The starting design is a nanobody modelled against a bacterial HEPN domain protein, on a largely helical surface. Every structure and every verdict on binding here is computed by prediction, and none has been measured.

Target sequence: MQMHDAWLKKAHSDLLIAKKLFDLNELDLFDGAAYHTQQCAEKAFKSYLAYKKQNIEKTHNLVLLVKLCSQYDAEFESLLNISAILNPYSIKFRYPDDVMVPEKSDLKEAIDSAEVIFKFIKKKISEFNTGQGSIFRKL

Starting nanobody: EVQLVESGGGLVQAGESLRLSCAASGSISNIYEMGWYRQPPGKQREGVAAIDIGGSKEYAESVKGRFAISKANAKNTVYLQMNSLRPEDTAVYYCKVERGSRDYWGQGTQVTVSS

Here is the predicted structure of the unmutated complex.
């Protein structure tokens, strides 16, 4: 398994975890679910950088990762705003004194943002490996 | 919740042009892709064109070179410019928006191309 495939698999696992925690609808789980949305995006961006054979920065900063990916494909700039939505959900922003348990609507937005980032990056990696576009899939 | 309003359909002669519009409103953050599908009479709905959040475009082979998809991000609106229309382009055209993991569909607009 290529390094980028390993990163992408871990990103997908984080997305599934966030969705499962959201579905349980337990307030005590929402900060954990939000954390996994940020981890999904982080690992998805790192998957792309590994795919481009680049050194992977040890960072949780999604805005930085978007900018690094944008050096190879300017379309990544379109992910900046939704990446910024996820940035606060890293471990650093969950200390007790600054705890912000997301509302259910915020968590749903975070999950949707992580989904968009994951799909975008998966498509970028698949385009180099020859894939069929979305409009060709059966409804 | 996403609401979609299509416009621009109608009756035209073969060889003429139409421009479809689809304006998205409501909860419009996290739109991954916007596109157009069509359902010809007596047939299944088929993909026509799509544009993703990054601006990458796809077209069905039957419309390449004749149709052009574009979007106005500030208006959350997608357009389909349909040139050199043929009778086989006759269909109900549906706007589709993919937001997060969900698809949203417009009510459809009729395009009829007479020979």
């Amino acid at each position: 398994m290529q390094m980028h495939d390993a990163w992408l698999k871990k990103a997908h696992s984080d997305l599934l975890i966030a969705k499962k925690l959201f579905d349980l609808n337990e307030l005590d789980l929402f900060d954990g679910a939000a954390y996994h949305t940020q981890q999904c995006a982080e690992k998805a961006f790192k998957s792309y950088l590994a795919y481009k054979k680049q050194n992977i920065e040890k960072t949780h900063n999604l805005v930085l990762l978007v900018k690094l990916c944008s050096q190879y494909d300017a379309e990544f700039e379109s992910l900046l705003n939704i990446s910024a939505i996820l940035n606060p959900y890293s471990i650093k922003f969950r200390y007790p004194d600054d705890v912000m348990v997301p509302e259910k609507s915020d968590l749903k937005e975070a999950i949707d943002s992580a989904e968009v980032i994951f799909k975008f990056i998966k498509k970028k990696i698949s385009e180099f490996n020859t894939g069929q576009g979305s409009i060709f899939r059966k409804l | 919740e996403v609401q979609l309003v299509e416009s621009g359909g109608g009756l035209v002669q073969a060889g003429e042009s139409l421009r479809l519009s689809c304006a998205a409103s409501g909860s419009i953050s996290n739109i991954y892709e916007m596109g157009w599908y069509r359902q010809p009479p007596g047939k299944q709905r088929e993909g026509v064109a799509a544009i993703d959040i990054g601006g990458s475009k796809e077209y069905a082979e039957s419309v390449k070179g004749r149709f052009a998809i574009s979007k106005a991000n500030a208006k959350n609106t997608v357009y389909l410019q349909m040139n050199s229309l043929r009778p086989e382009d006759t269909a109900v055209y549906y706007c589709k928006v993919e937001r997060g993991s969900r698809d949203y569909w417009g009510q459809g607009t009729q395009v009829t191309v007479s020979s």

Residues are numbered sequentially along each chain, not by an antibody scheme. In the binder's CDR1, N30 hydrogen-bonds to target E109 and S113, while Y32 rests against target V116, K119 and F120. In CDR2, I53 meets target L79 and F120, D52 pairs with target K123, and E58 lies along target G133 to I135. In CDR3, E98 and R99 form salt bridges with target K119 and D112, respectively. This design is the first baseline, the best so far, from which a variant is made and against which it is judged.

## Variant 1

What happens when N30R and G100R add positive charge and D52N removes an acid?

Result: A far weaker binder is expected, and it cannot be placed reliably on the target. Asparagine cannot keep D52's salt bridge to target K123, and the arginines may crowd sites that held small residues.

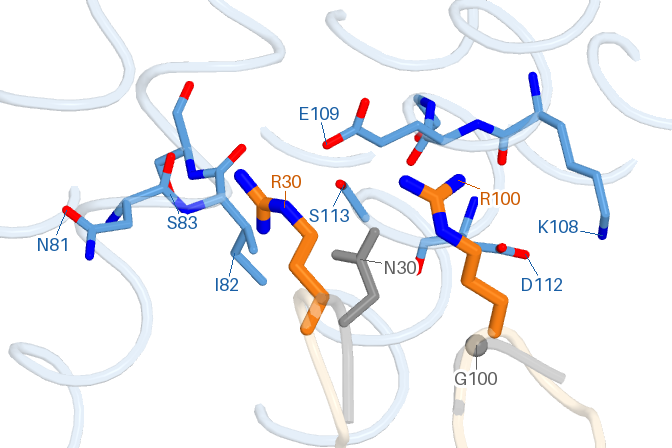
N30R and G100R are overlaid on the baseline pose near target E109, D112 and S113, with old side chains gray, new ones orange and target residues blue. In every panel, a dashed line is a polar contact in that particular model; the text follows the consensus of the predictions, so the two can differ.

## Variant 2

How does the nanobody fare with D52Q, G55L and S56L in CDR2, plus R99D?

Result: These swaps are expected to hurt badly. No dependable complex emerges, but the charges that paired with target K123 and D112 are gone, and D99 could repel the latter.

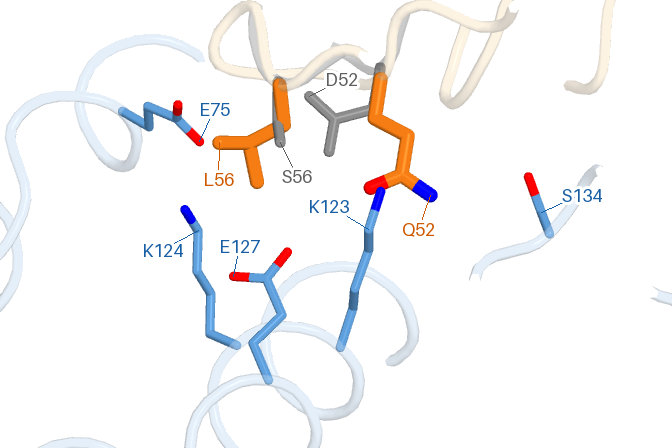
D52Q and S56L are laid onto the baseline pose near target E75 and K123.

## Variant 3

What about two aromatic rings, N30F and D52F, alongside I28L and E58D?

Result: This variant is expected to be a stronger binder, and all four swaps enter the baseline. F30 trades hydrogen bonds for contact with target I82 and I85, while staying against E109, D112 and S113. F52 gives up a salt bridge but lies against target K123 and S134, and no longer puts an acid near target E75. The binder's D58 now pairs with target K123, despite sitting near the acidic E127. Position 28 makes no lasting contact either way.

Elsewhere, binder Y32 gains a hydrogen bond to the target's K119 backbone, G54 takes over I53's bond to target S78, and E33 and R99 lose their links to target S134 and D112. Covering hydrophobic surface while keeping the lysine paired plausibly explains the gain, though no swap is tested alone.

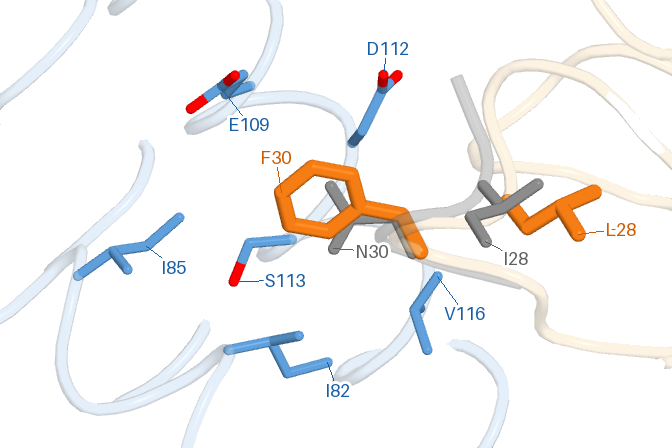
N30F and I28L appear with target I82, I85 and E109.

## Variant 4

Where do two basic residues, F30K and F52R, and a proline, G54P, lead?

Result: They are expected to make a much weaker binder, with no trustworthy placement. Lysine probably suits target I82 and I85 poorly, arginine may repel target K123, and proline could disturb the backbone bond to target S78.

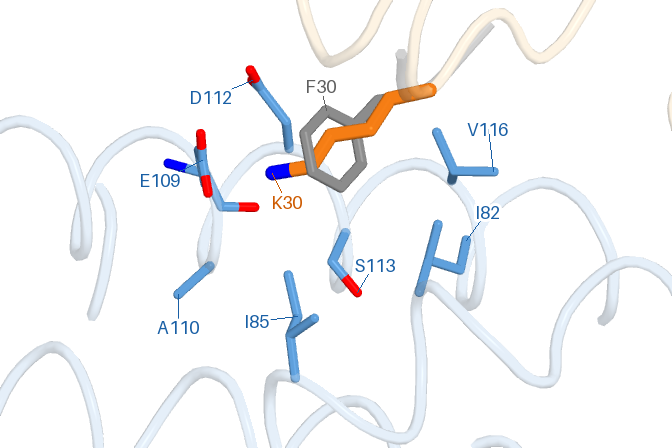
F30K is overlaid on the baseline pose beside target I82, I85 and D112.

## Variant 5

Suppose F52D and D58E restore the starting acids, together with F30I: what follows?

Result: The combination is expected to hurt greatly. I30 reaches target I82 and E109 but loses I85, D112 and S113. D52 takes back the salt bridge to target K123 from position 58 and again sits near target E75. Some original polar contacts return, apparently too little to make up for the rings.

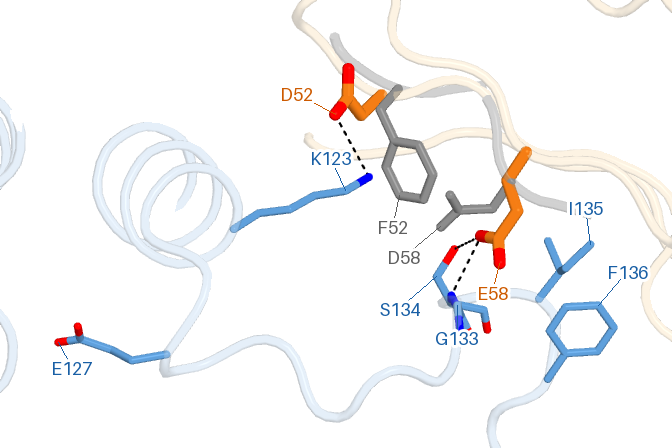
D58E and F52D are shown with target K123, E127 and S134.

## Variant 6

What do the small CDR3 swaps G100A, S101A and D103N do?

Result: The variant is expected to be a weaker binder. A100 keeps the backbone bond to target K119 and adds contact with D112, A101 still meets target E115, and position 103 stays out of contact. Binder E98 fits less closely against target K119, while S56 gains a backbone bond to target E75. These mixed shifts do not clearly explain the decline.

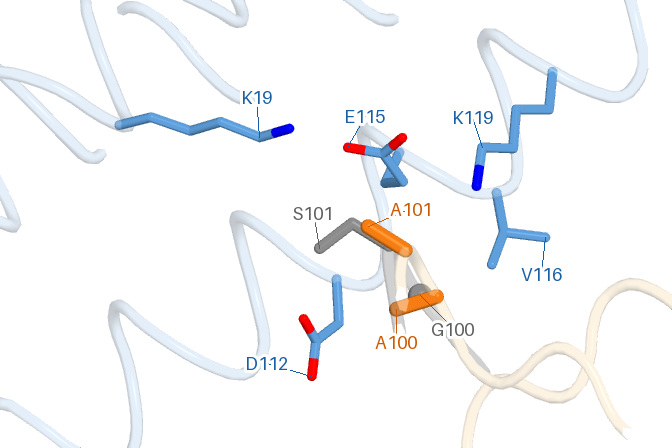
G100A and S101A appear beside target D112, E115 and K119.

## Variant 7

And if Y32F accompanies G100A, S101A and D103N?

Result: Now a far weaker binder than the baseline is expected. F32 keeps target K119 and F120 but loses V116 and the hydrogen bond to the K119 backbone. A100 and A101 only graze the target, and F30 slips off target I85. Only Y32F separates this from variant 6, suggesting that the hydroxyl helps seat the nanobody in this particular combination.

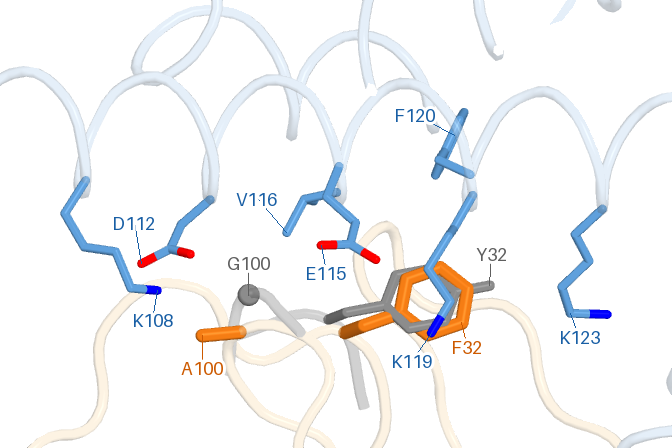
Y32F and G100A are drawn with target D112, V116, K119 and F120.

## Variant 8

How does G100F work together with F30I, F52L and D58E?

Result: The set is expected to hurt severely, leaving the binding geometry uncertain. The smaller side chains at 30 and 52 may cover less of the target, and a ring may not fit where glycine approached target K119.

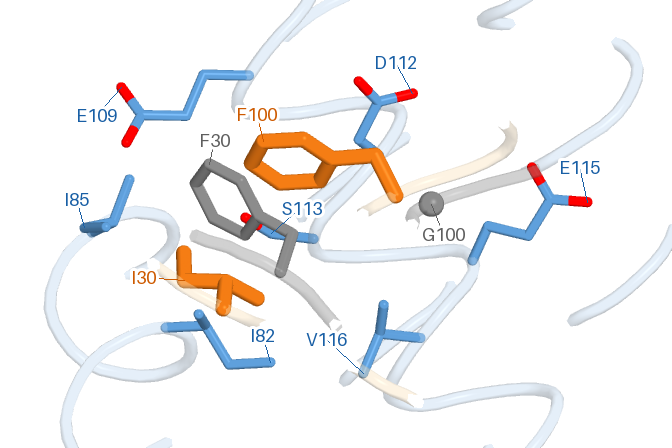
F30I and G100F are shown near target I82, I85, D112 and E115.

## Variant 9

What comes of combining G100A with M34E and R102N?

Result: These swaps are expected to help, and all three join the baseline. A100 nestles against target D112 and E115 while keeping its backbone bond to K119. N102 makes no stable contact but removes a positive charge near target K108, and binder R99 regains its salt bridge to target D112. Position 34 has no steady contact before or after.

Relief of repulsion and a snugger CDR3 are plausible causes. G100A also appears in variants 6 and 7, so it does not guarantee a gain.

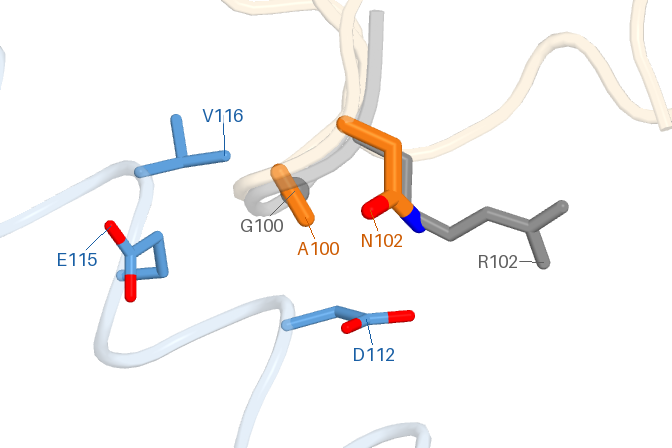
G100A and R102N appear with target D112, E115 and V116.

## Variant 10

Which way do F30L, Y59Q and S101E move the prediction?

Result: This is expected to be a much weaker binder. L30 retains only target I82 and D112, and position 59 remains marginal. E101 gains salt bridges to target K19 and K108 but lies close to the acidic D112 and E115. Binder Y32, I53 and R99 lose their hold on target V116, L79 and D112, respectively. The new ion pairs seem unable to offset these costs.

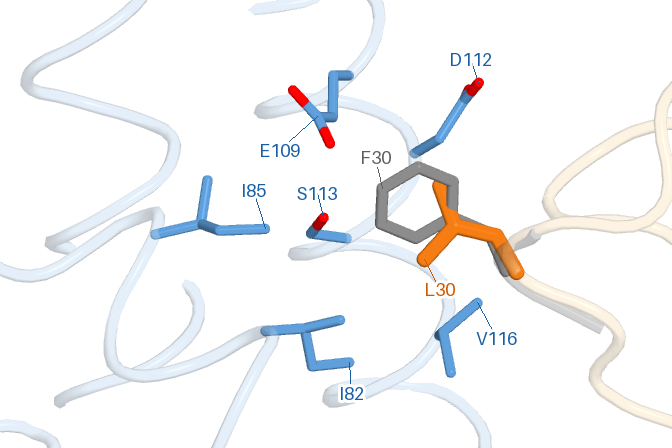
F30L is shown among target I82, I85 and D112.

## Variant 11

What is the effect of F52E, Y59F and E98Q?

Result: They are expected to hurt a great deal, and the nanobody finds no convincing position. Likely contributors are the loss of the ring against target K123 and of E98's salt bridge to target K119. The baseline's Y59 only brushes target I135 and F136.

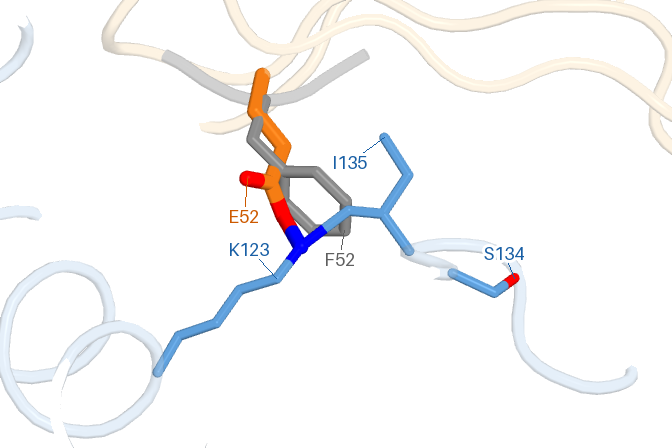
F52E appears beside target K123, S134 and I135.

## Variant 12

How about F30L with S56Y and A100N?

Result: A far weaker binder is expected, with contacts too uncertain to read. Leucine may again cover less of the patch at target I82 and I85, while the larger residues at 56 and 100 could crowd the interface.

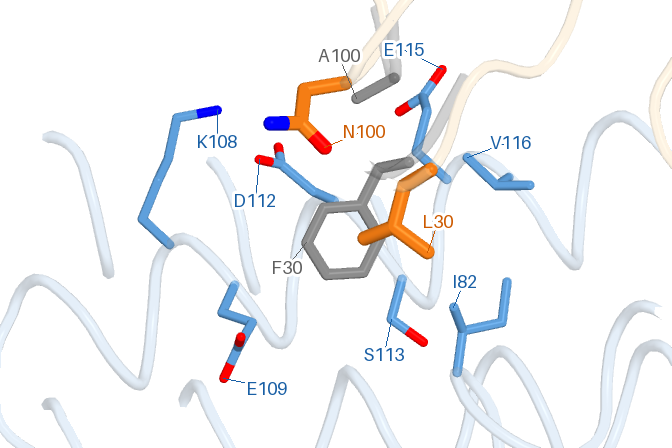
F30L and A100N are laid onto the baseline pose near target I82, D112 and E115.

## Variant 13

What do Y32F, K57I and D58E do together?

Result: Binding is expected to stay about the same, and the baseline stands. F32 loses target V116 and the bond to the K119 backbone but gains K123. E58 keeps the salt bridge to target K123 and adds a bond to the backbone of target I135, a residue that binder F52 now also touches. Position 57 stays clear of the target. The gains may balance the losses, so the Y32 hydroxyl is not always needed.

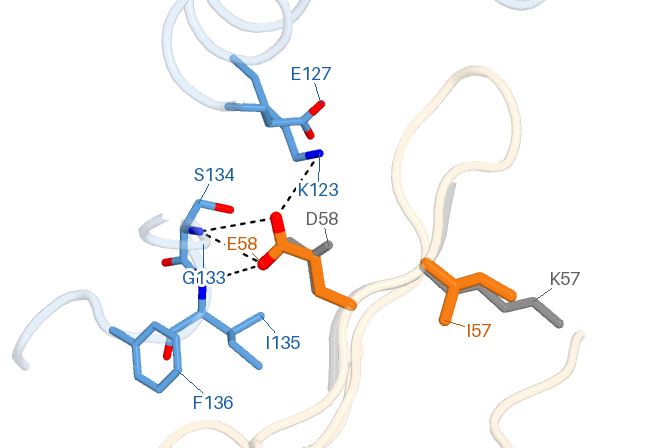
D58E and K57I are drawn with target K123, S134 and I135.

## Variant 14

What if F30Y and A100W are combined with F52D?

Result: The trio is expected to hurt heavily, and no reliable arrangement is found. Tryptophan may be too large beside target D112 and E115, tyrosine brings a hydroxyl to a partly hydrophobic patch, and aspartate could face target E75 again.

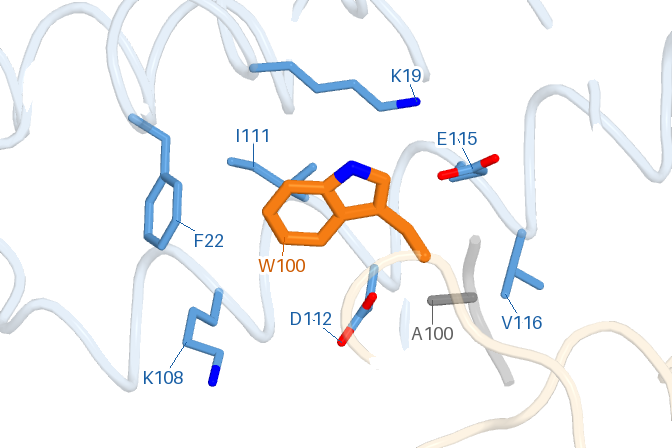
A100W is overlaid on the baseline pose near target K108, D112 and E115.

## Variant 15

How does the interface respond to Y32V, G54L, G55M and S56R?

Result: The variant is expected to be a much weaker binder, and its placement is unresolved. Valine probably cannot span target V116, K119 and F120 as a ring does, and replacing the glycines may distort the CDR2 turn beside target S78.

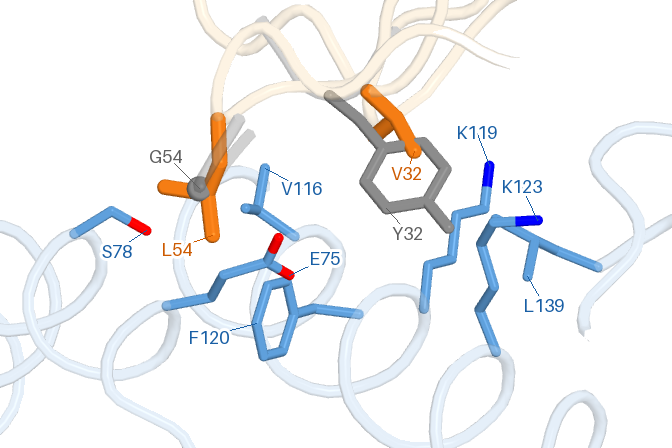
Y32V and G54L appear with target S78, V116, K119 and F120.

## Variant 16

What follows when F52V and I53F shift a ring along by one residue, with Y59K and A100S?

Result: These swaps are expected to hurt sharply, with no credible complex to inspect. The baseline's I53 fits against target L79, V116 and F120, where phenylalanine may be too bulky, and V52 may fall short of target K123.

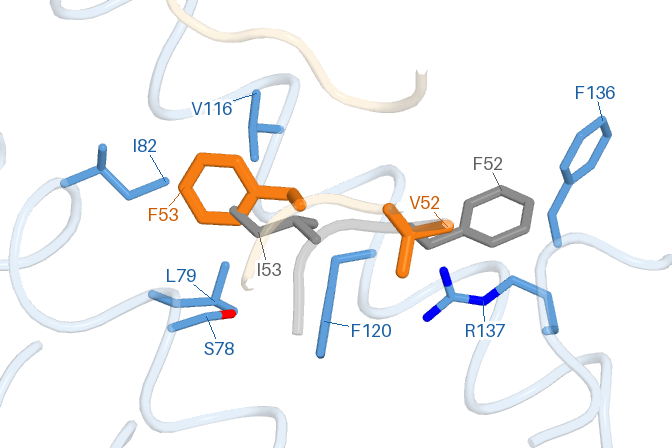
I53F and F52V are shown with target L79, V116 and F120.

## Variant 17

Where do F52Y, D58L and A100E leave the design?

Result: It is expected to be a far weaker binder, without a well-defined fit. Leucine cannot keep D58's salt bridge to target K123, and E100 would probably face the target acids D112 and E115.

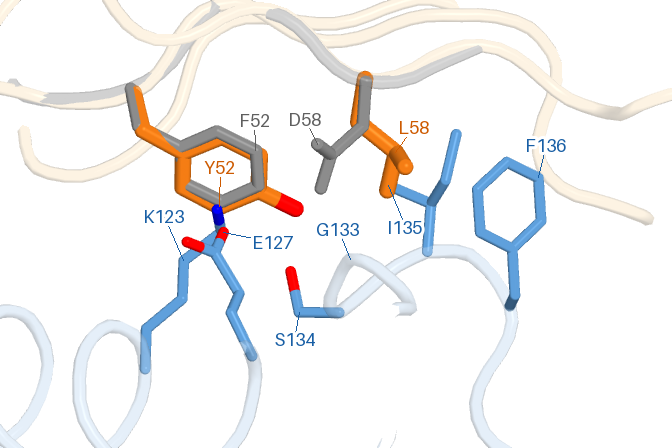
D58L and F52Y are laid onto the baseline pose near target K123, E127 and S134.

## What this target wants

The best design is variant 9, which carries I28L, N30F, M34E, D52F, E58D, G100A and R102N. Its interface is predicted with confidence, and it is expected to be a far stronger binder than the start.

Final nanobody: EVQLVESGGGLVQAGESLRLSCAASGSLSFIYEEGWYRQPPGKQREGVAAIFIGGSKDYAESVKGRFAISKANAKNTVYLQMNSLRPEDTAVYYCKVERASNDYWGQGTQVTVSS

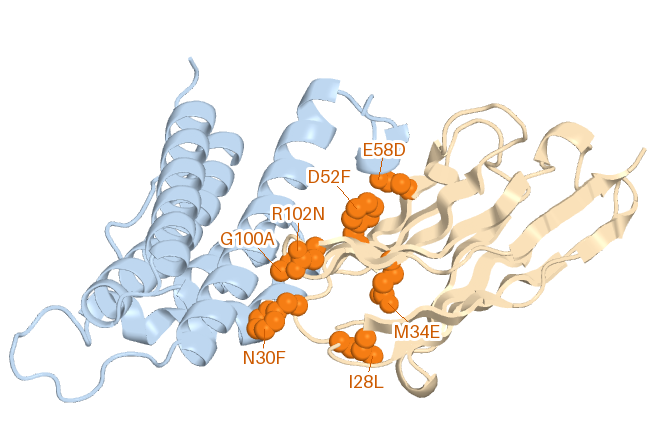
The whole final complex shows the target in pale blue and the binder in pale orange, with side chains that differ from the start as orange spheres.

The predictions favor a hydrophobic centre on the binder: phenylalanine at 30 over target I82 and I85, an aromatic ring at 32 against target K119 and F120, phenylalanine at 52 along target K123, and isoleucine at 53 beside target L79. Around it they favor matched charges, with an acid at 58 for target K123, E98 for target K119 and R99 for target D112. Small residues appear to suit 54 and 100, where the binder's backbone bonds to the target, and a neutral residue at 102 avoids repelling target K108.

They disfavor replacing either phenylalanine, putting bulk at 100 or in the turn from 54 to 56, and adding acids at 99 to 101 near target D112 and E115. Because the swaps come in groups, these preferences are inferences from combinations.